# Nanobody mutations at the interface with a MazG domain protein

The target is a MazG nucleotide pyrophosphohydrolase domain protein from Alphaproteobacteria: MTVRPPQRYQPKPESVSAALDYEIAQEKASTLGRMGRQLEAAIAALAAFDAEQPAELTDERKAQRRRLVAEAGSALWHFVVQREALGLRDSARLLRDYKVPNEVRDRMGAFPPR

The starting binder is a nanobody (VHH): QVQLVESGGGMVQPGGSLRLSCAASGFTVSDYNMSWVRRAPGKGPEWVSTIFWDDGATYYADSVKGRFTISRDNAKNTLYLQMNSLKPEDTALYYCARLSYDSDTNSIYIYWGQGTQVTVSS

The two are predicted to dock like this:
């Protein structure tokens, strides 16, 4: 396991502190939720693109597909990074649960370690 | 073994420029997706930029588009981040990161450097 970004400060629970803690927790939950939805949306966009049936495969259509794969791979990267920052180290579960295509997964890295 | 060493950080006034370097050893930089990630004081990690191994495509967070440029030098096995028009909001510890996927564990691994501090202030 490699070095992670540093952890954040944890405030004390009190009436005023409880309100602040709720805002921090809500922001973290909404960020992970947004990133998950962004990954789902990017994967869905690729699937919808592939479901189209053009009369001809142009260079422009090939280039657009590459961008959609790259966008999904980027969304996956951000989601994994954010999950690691929060101590969530279950990328195998993430890949299964979000049904991440192998092609999208492969846009994150080159070859596995030997 | 995989190592990433960032350098080039420092103090600079708003509007200034810096170039960060990430010297890689134990692997070839152009075989992996490489990213810059920053962490401002009291905030979580923020993705800055990525360069993809296969086609060299580059991507940037909206907050840095047009000001930052990611690049790599295969001869030196080094990743770079050219930062122009720096703002106080860019103050952060900047990390380079390498991603890899391991088919045996079906898991994604991220290797981080130690980070280099960038401070933008008057």
């Amino acid at each position: 396991m490699t070095v992670r970004p540093p952890q954040r400060y944890q405030p004390k629970p009190e009436s005023v502190s409880a309100a602040l803690d709720y805002e921090i927790a809500q922001e973290k939950a909404s960020t992970l939720g947004r990133m998950g939805r962004q990954l789902e949306a990017a994967i869905a966009a690729l699937a919808a693109f592939d479901a189209e049936q053009p009369a001809e495969l142009t260079d422009e259509r090939k280039a657009q597909r590459r961008r959609l794969v790259a966008e999904a791979g980027s969304a996956l990267w951000h989601f994994v990074v954010q999950r690691e920052a929060l101590g969530l180290r279950d990328s195998a579960r993430l890949l299964r649960d979000y049904k991440v295509p192998n092609e999208v997964r492969d846009r994150m890295g080159a070859f596995p370690p030997r | 073994q995989v190592q990433l060493v960032e350098s080039g950080g420092g103090m600079v006034q708003p509007g200034g420029s810096l170039r960060l370097s990430c010297a890689a050893s134990g692997f070839t930089v152009s075989d992996y997706n490489m990213s810059w990630v920053r962490r401002a004081p009291g905030k979580g990690p923020e993705w800055v930029s990525t360069i993809f191994w296969d086609d060299g495509a580059t991507y940037y967070a909206d907050s840095v588009k047009g000001r930052f440029t990611i690049s790599r030098d295969n001869a030196k096995n080094t990743l770079y981040l050219q930062m122009n028009s720096l703002k106080p909001e860019d103050t952060a510890l900047y990390y380079c990161a390498r991603l890899s996927y391991d088919s045996d564990t079906n898991s994604i691994y991220i290797y981080w450097g130690q980070g280099t501090q960038v401070t933008v202030s008057s």

The site is mostly helical. Target Trp77, Val80, Val81, Leu95 and Met108 offer a hydrophobic surface, with Glu84, Ser91, Arg105 and Arg107 as polar partners. The nanobody meets them with all three CDR loops and part of its framework. Numbering is sequential along each chain and follows no antibody scheme.

All structures and binding effects here are computed rather than measured, so they may be mistaken. Each mutant is made from the best design so far and compared with it, and only improvements carry forward.

## Asp102→Val

With Asp102→Val in CDR3, predicted binding is essentially unchanged. Neither residue keeps a steady contact with the target, which may be why losing the charge matters little.

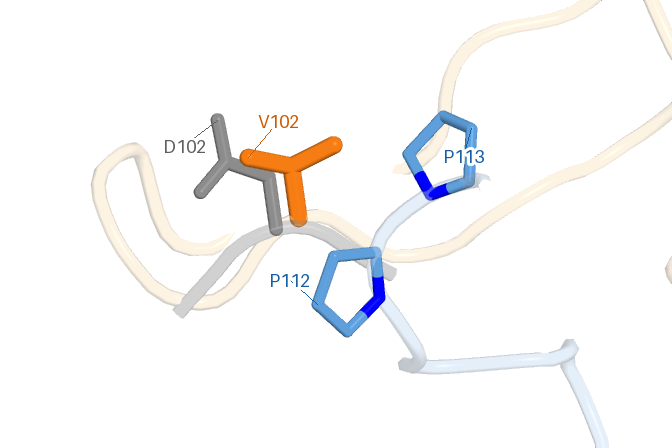
Asp102→Val near target Pro112 and Pro113, with the old side chain gray, the new one orange and target residues blue. Dashes in these pictures mark polar contacts in a single prediction; some don't hold up in repeat predictions, and the text doesn't count them.

## Asp54→Asn

The CDR2 mutant Asp54→Asn is predicted to bind worse. The neutral amide turns a salt bridge with target Arg107 into a hydrogen bond, and binder Asn33 loses its packing against target Met108. Charge pairing appears useful in this design.

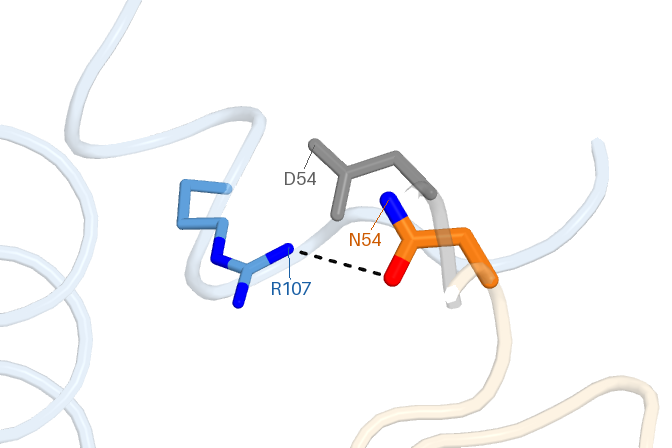
Asp54→Asn beside target Arg107.

## Tyr101→Gln

Tyr101→Gln in CDR3 is computed to be unfavorable. Tyrosine lies against target Leu95 and Arg105 and hydrogen-bonds to the latter, whereas glutamine keeps only the Arg105 packing. Binder Asn33 also loses contact with target Met108. The ring and its hydroxyl seem to serve a nonpolar and a polar neighbor at once.

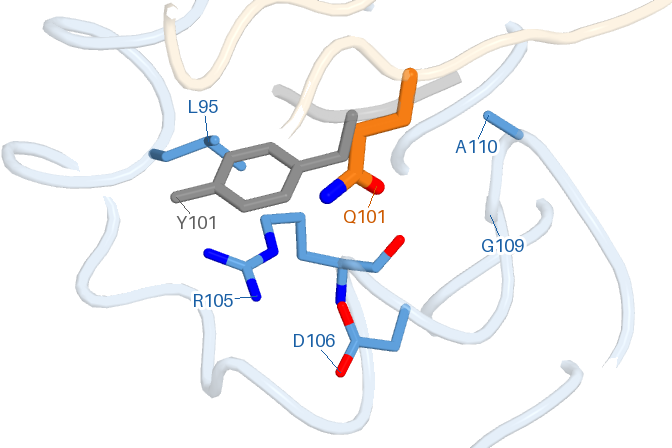
Tyr101→Gln with target Leu95, Arg105 and Asp106.

## Asp54→Ile and Asp55→Glu

Combining Asp54→Ile and Asp55→Glu in CDR2 greatly reduces predicted binding. Beforehand, Asp54 forms a salt bridge with target Arg107 and Asp55 only grazes it. Isoleucine cannot pair with a charge, but the mutant cannot be placed reliably on the target, so its contacts and each mutation's share are unknown.

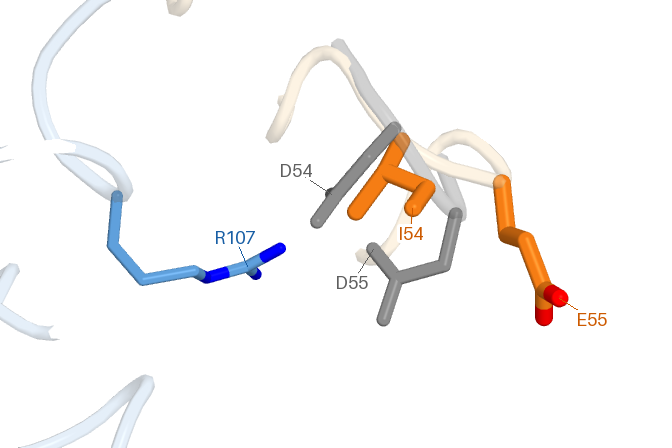
Asp54→Ile and Asp55→Glu near target Arg107, with the mutant laid onto the earlier pose.

## Leu99→Gly and Ser107→Thr

Leu99→Gly and Ser107→Thr, both in CDR3, improve predicted binding and are carried forward. Glycine gives up most of leucine's contact with target Trp77 and Met108, while threonine, like serine, only skims target Ser91 and Ala92.

Elsewhere, binder Tyr32 and Phe52 gain packing with target Pro113 and Trp77, respectively, and binder Thr50 hydrogen-bonds to target His78. Hydrogen bonds from binder Asn33 to the target Met108 backbone and from binder Tyr101 to target Arg105 disappear. Removing bulk may let neighbors settle closer, though neither mutation is tested alone.

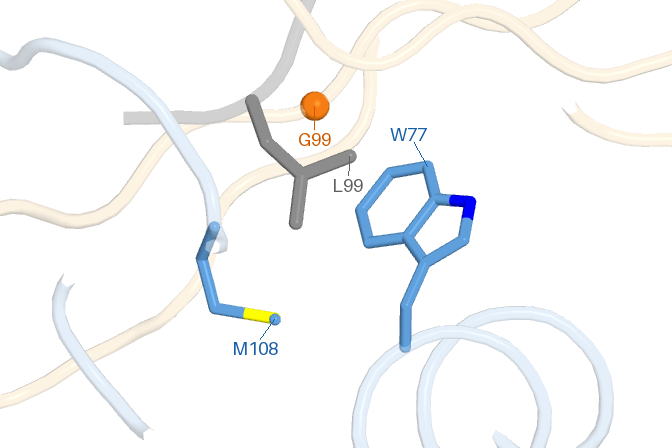
Leu99→Gly beside target Trp77 and Met108.

## Tyr32→Phe and Ser100→Arg

Tyr32→Phe in CDR1 and Ser100→Arg in CDR3 are together predicted to stabilize the complex, and both are kept. The local contacts do not explain why: Phe32 loses tyrosine's packing with target Pro113, and Arg100 trades serine's packing with target Phe111 for marginal contacts. Binder Tyr101 and Asp102 also let go of Phe111.

The benefit may lie elsewhere, as binder Trp53 and Ile108 now meet target Ala110 and Leu76, respectively, and binder Asn106 hydrogen-bonds to target Arg105.

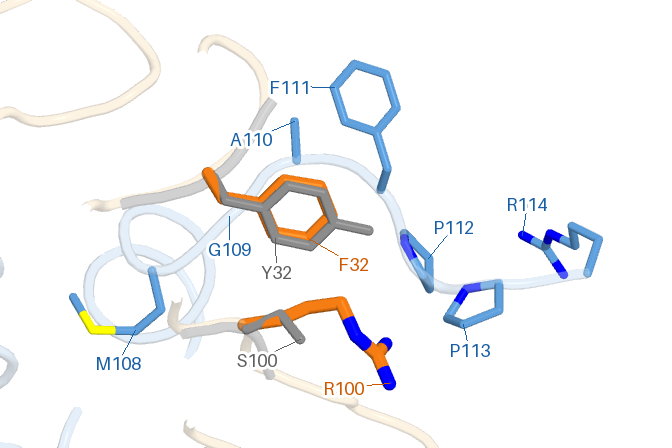
Ser100→Arg and Tyr32→Phe along target Met108 through Arg114.

## Arg100→Ser

Reverting with Arg100→Ser while retaining Phe32 reduces predicted binding, so arginine stays. Neither residue touches the target much, but the reversion removes hydrogen bonds between binder Asn106 and target Arg105 and between the binder Trp47 backbone and target Gln82. Arginine probably helps indirectly, perhaps by shaping CDR3.

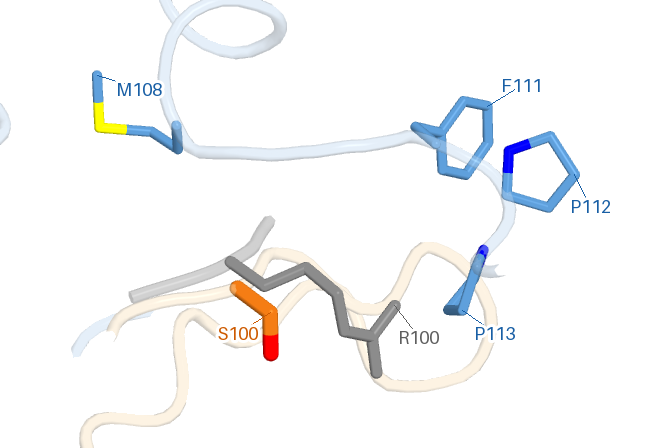
Arg100→Ser near target Met108, Phe111, Pro112 and Pro113.

## Ser35→Arg and Thr107→Val

The mutant carrying Ser35→Arg in CDR1 and Thr107→Val in CDR3 is predicted to bind far worse. Ser35 hydrogen-bonds to target Trp77, whereas arginine leans on that ring and bonds to the target Met108 backbone. Val107 remains peripheral. The pose shifts, and despite some new contacts, binder Asn33 loses its packing with target Trp77 and Met108. Crowding by arginine is plausible, but its effect is not isolated.

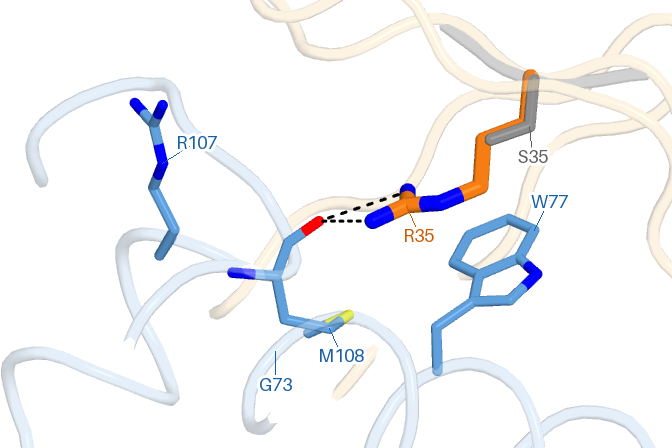
Ser35→Arg near target Trp77 and Met108, with the old binder laid onto the new pose.

## Asp31→Val and Phe52→Gln

Asp31→Val in CDR1 with Phe52→Gln in CDR2 is computed to be unfavorable. Val31 gains a backbone hydrogen bond with target Ala110. However, Phe52 covers target Gly73, Ser74, Trp77 and Arg107, while glutamine only brushes Ser74 and Arg107. Losing the broad aromatic face is the likelier cause.

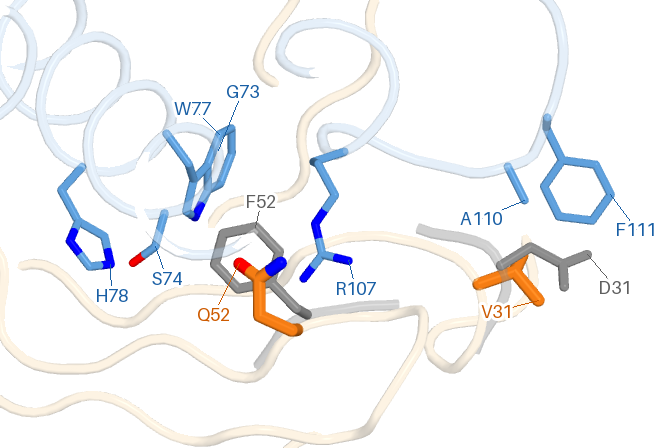
Phe52→Gln and Asp31→Val with target Ser74, Trp77, Arg107 and Ala110.

## Asn33→Val

Predicted binding is improved by Asn33→Val in CDR1, making this the best design so far. Both residues rest against target Trp77 and Met108. Asparagine hydrogen-bonds to the backbone of target Arg107 and Met108, while valine bonds to Met108 backbone to backbone. A compact nonpolar side chain may suit these hydrophobic neighbors better.

Binder Asp31 also gains a salt bridge with target Arg114, and binder Ser35 and Trp112 add packing, though binder Thr50 loses a hydrogen bond to target Trp77.

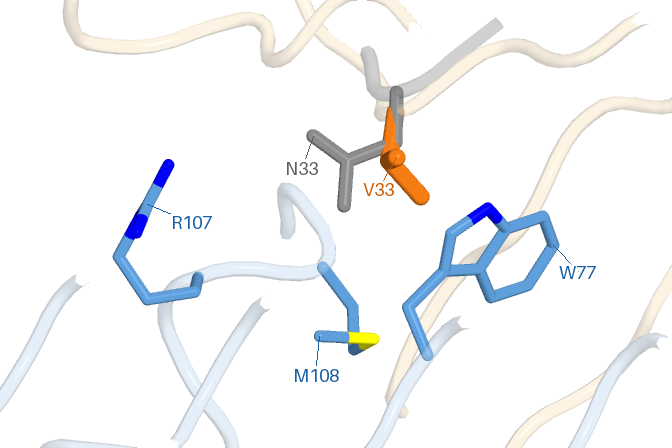
Asn33→Val with target Trp77, Arg107 and Met108.

## Asp31→Ser

Asp31→Ser in CDR1 leaves predicted binding about the same and is not kept. The salt bridge and packing with target Arg114 give way to a backbone hydrogen bond with target Ala110, apparently an even exchange.

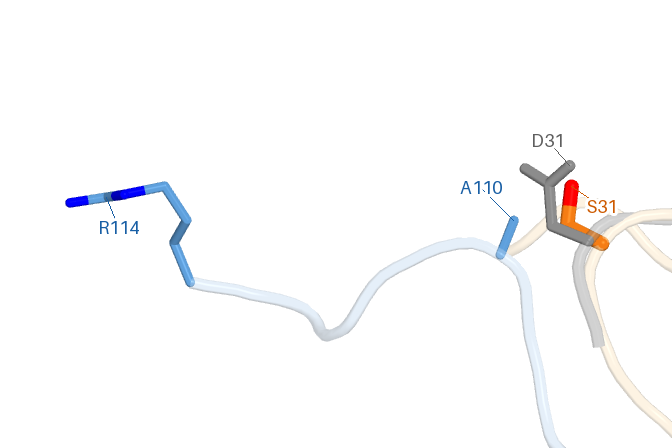
Asp31→Ser with target Ala110 and Arg114.

## Tyr101→Trp and Thr107→Ile

The CDR3 pair Tyr101→Trp and Thr107→Ile is predicted to destabilize the complex severely. Tyr101 fits against target Leu95, Arg105 and Met108 and by now has regained its Arg105 hydrogen bond, while Thr107 hardly reaches target Ser91 and Ala92. The larger indole may not fit, but the mutant has no dependable modelled position from which to judge.

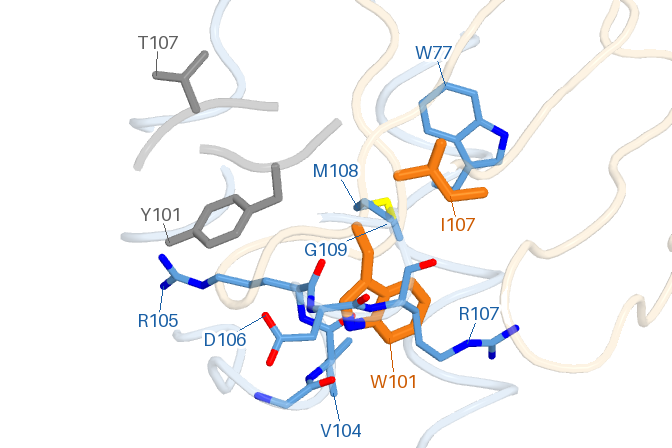
Tyr101→Trp and Thr107→Ile laid onto the earlier pose, with target Trp77 and Glu103 through Gly109.

## Arg100→Lys and Asn106→Val

Arg100→Lys with Asn106→Val in CDR3 is computed to be roughly neutral, and neither is adopted. Lysine preserves the positive charge and the faint contact with target Met108. Valine loses the hydrogen bond to target Arg105, suggesting that this bond is dispensable and does not by itself explain the value of binder Arg100.

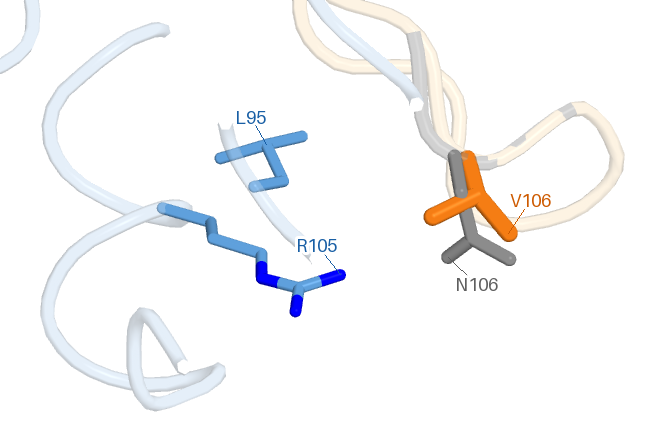
Asn106→Val near target Leu95 and Arg105.

## Tyr59→Thr and Ile110→Tyr

Predicted binding falls sharply with Tyr59→Thr in CDR2 and Ile110→Tyr in CDR3. Threonine loses the ring's packing against target Ser74 and His78. Tyr110 retains isoleucine's contacts with target Trp77, Val80, Val81 and Glu84 and adds a hydrogen bond to the Val81 backbone. Yet binder Asp31, Val33 and Arg39 lose their polar links to the target. Lost surface at one position, added bulk at the other, or both could be responsible.

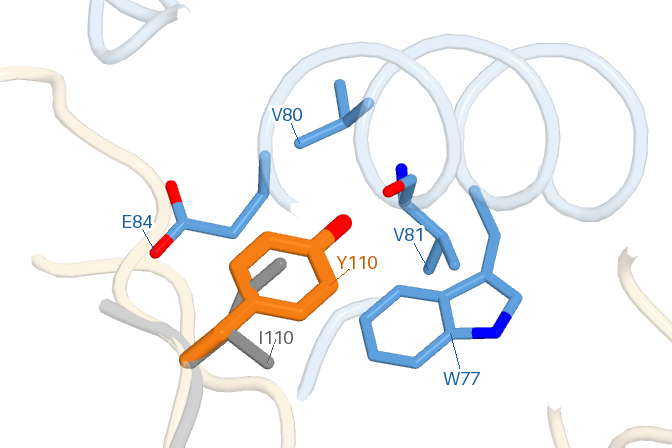
Ile110→Tyr with target Trp77, Val80, Val81 and Glu84, with the old binder laid onto the new pose.

## Ser35→Glu and Tyr101→Trp

Ser35→Glu in CDR1 plus Tyr101→Trp in CDR3 is computed to be highly unfavorable. Glutamate keeps the hydrogen bond to target Trp77 and reaches Val81, bringing a charge into nonpolar surroundings. Tryptophan gains target Ala110 but loses Leu95 and the Arg105 hydrogen bond. The polar links of binder Asp31, Val33 and Arg39 again break. Both side chains are larger, and either could disturb the fit.

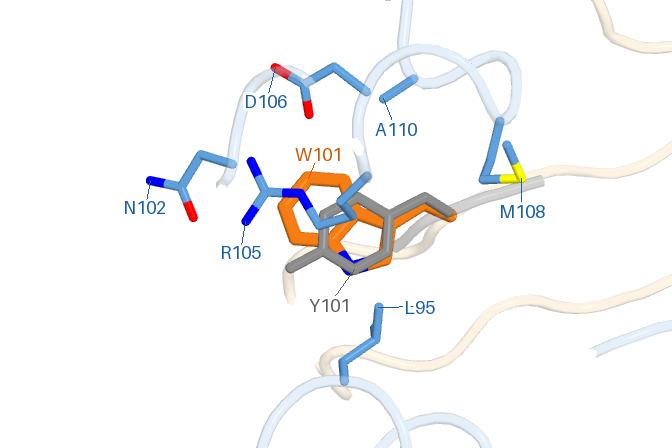
Tyr101→Trp among target Leu95, Arg105, Met108 and Ala110.

## Thr107→Asp

The CDR3 mutant Thr107→Asp is predicted to bind worse. Where threonine makes only glancing contact, aspartate hydrogen-bonds to target Ser91 and the Ala92 backbone. Meanwhile, binder Asp31, Asn106 and Trp112 lose interactions with target Arg114, Arg105 and Val81, respectively. Those losses, and the cost of stripping water from a carboxylate, may outweigh the new bonds.

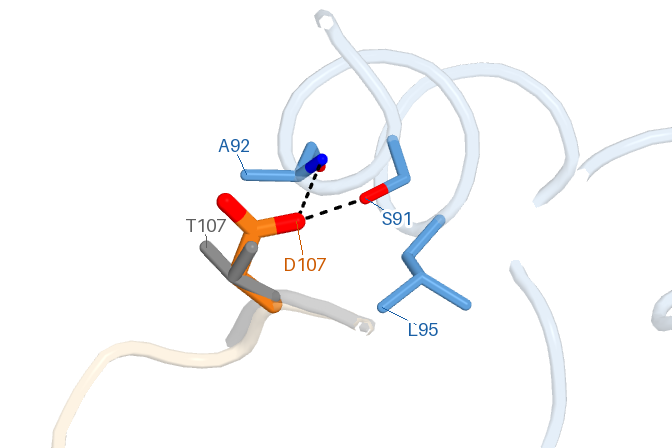
Thr107→Asp beside target Ser91, Ala92 and Leu95.

## Asp54→Gln

Predicted binding is little changed by Asp54→Gln in CDR2, so aspartate stays. Glutamine gives up the salt bridge with target Arg107 and finds no lasting partner. Unlike the earlier Asp54→Asn, this mutation is made in a design where binder Asp55 also pairs with Arg107, which may cushion the loss.

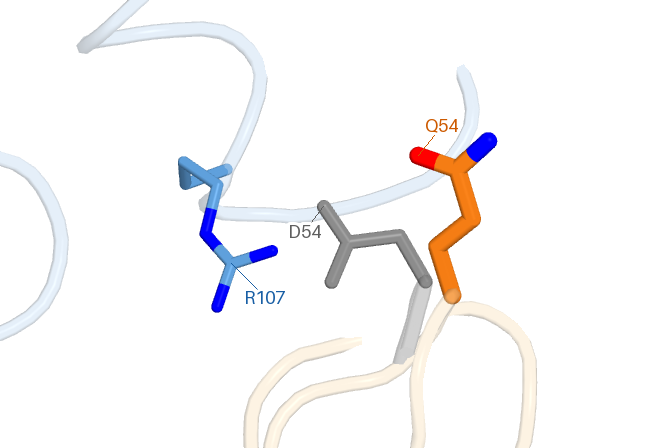
Asp54→Gln near target Arg107.

## Trp53→His and Tyr59→Asn

Together, Trp53→His and Tyr59→Asn in CDR2 reduce predicted binding. Histidine keeps the hydrogen bond to the target Arg107 backbone and the Gly109 contact, but loses the bond to the Asp106 backbone. Asparagine scarcely reaches target Ser74 and His78, and binder Thr50 also loses its packing with His78. The smaller side chains probably cover too little surface, though their effects cannot be separated.

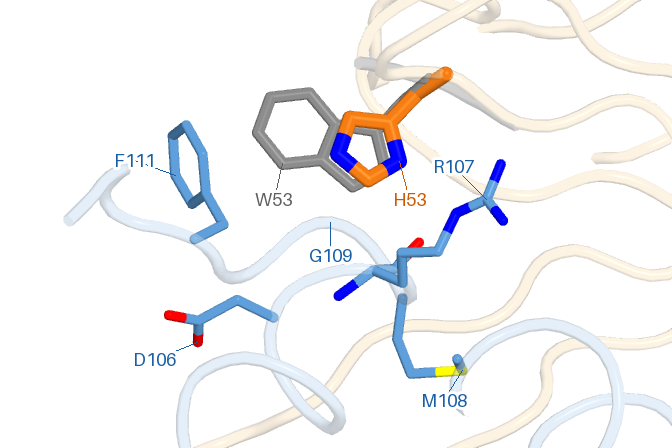
Trp53→His with target Asp106, Arg107 and Gly109.

## Gly99→Tyr

Gly99→Tyr in CDR3 is predicted to destabilize the complex greatly. Glycine leaves target Trp77 and Met108 almost untouched, while tyrosine presses against Met108 and hydrogen-bonds to the target Arg105 backbone. In exchange, binder Val33 loses its backbone bond with target Met108, and binder Thr50 loses its hold on target His78. Bulk here appears to displace useful neighbors, consistent with the earlier gain when leucine was removed.

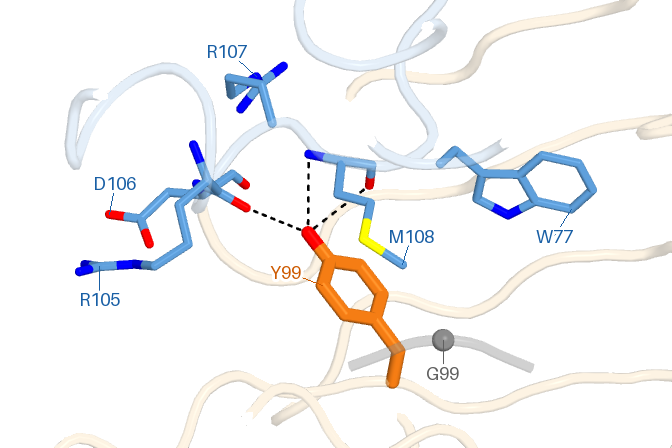
Gly99→Tyr with target Trp77, Arg105 and Met108.

## The final design

The best design overall carries Tyr32→Phe, Asn33→Val, Leu99→Gly, Ser100→Arg and Ser107→Thr. It is predicted to bind far better than the start, and its interface is modelled with confidence.

Final sequence: QVQLVESGGGMVQPGGSLRLSCAASGFTVSDFVMSWVRRAPGKGPEWVSTIFWDDGATYYADSVKGRFTISRDNAKNTLYLQMNSLKPEDTALYYCARGRYDSDTNTIYIYWGQGTQVTVSS

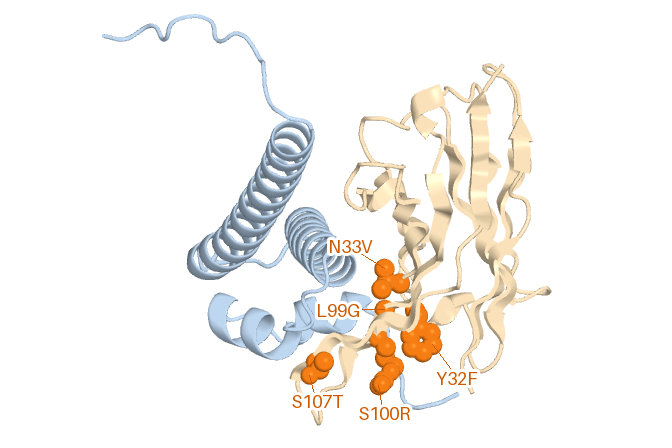
The final complex, with the target pale blue, the binder pale orange and side chains that differ from the start as orange spheres.

## What this target wants from a binder

The predictions favor close, mostly nonpolar coverage of target Trp77, Met108 and their neighbors, supplied by binder Val33, Phe52, Ile108 and Ile110 and extended by framework Trp47 and Trp112. Small residues appear to make room for this fit, with glycine preferred at binder position 99 and probably serine at 35.

Around that core, they favor binder Tyr101 against target Leu95 and Arg105 and, on evidence from paired mutations, the large aromatics Trp53 and Tyr59. An acidic residue at binder position 54 or 55 suits target Arg107. Binder position 100 does better with arginine than serine and seems to accept lysine, while positions 31, 102 and 106 tolerate some change.

The predictions argue against bulk at binder position 99, aspartate at 107 and replacing Tyr101. Less directly, they disfavor long charged side chains at 35 and shrinking the CDR2 aromatics. A new local hydrogen bond is a poor guide when contacts elsewhere in the interface are lost with it.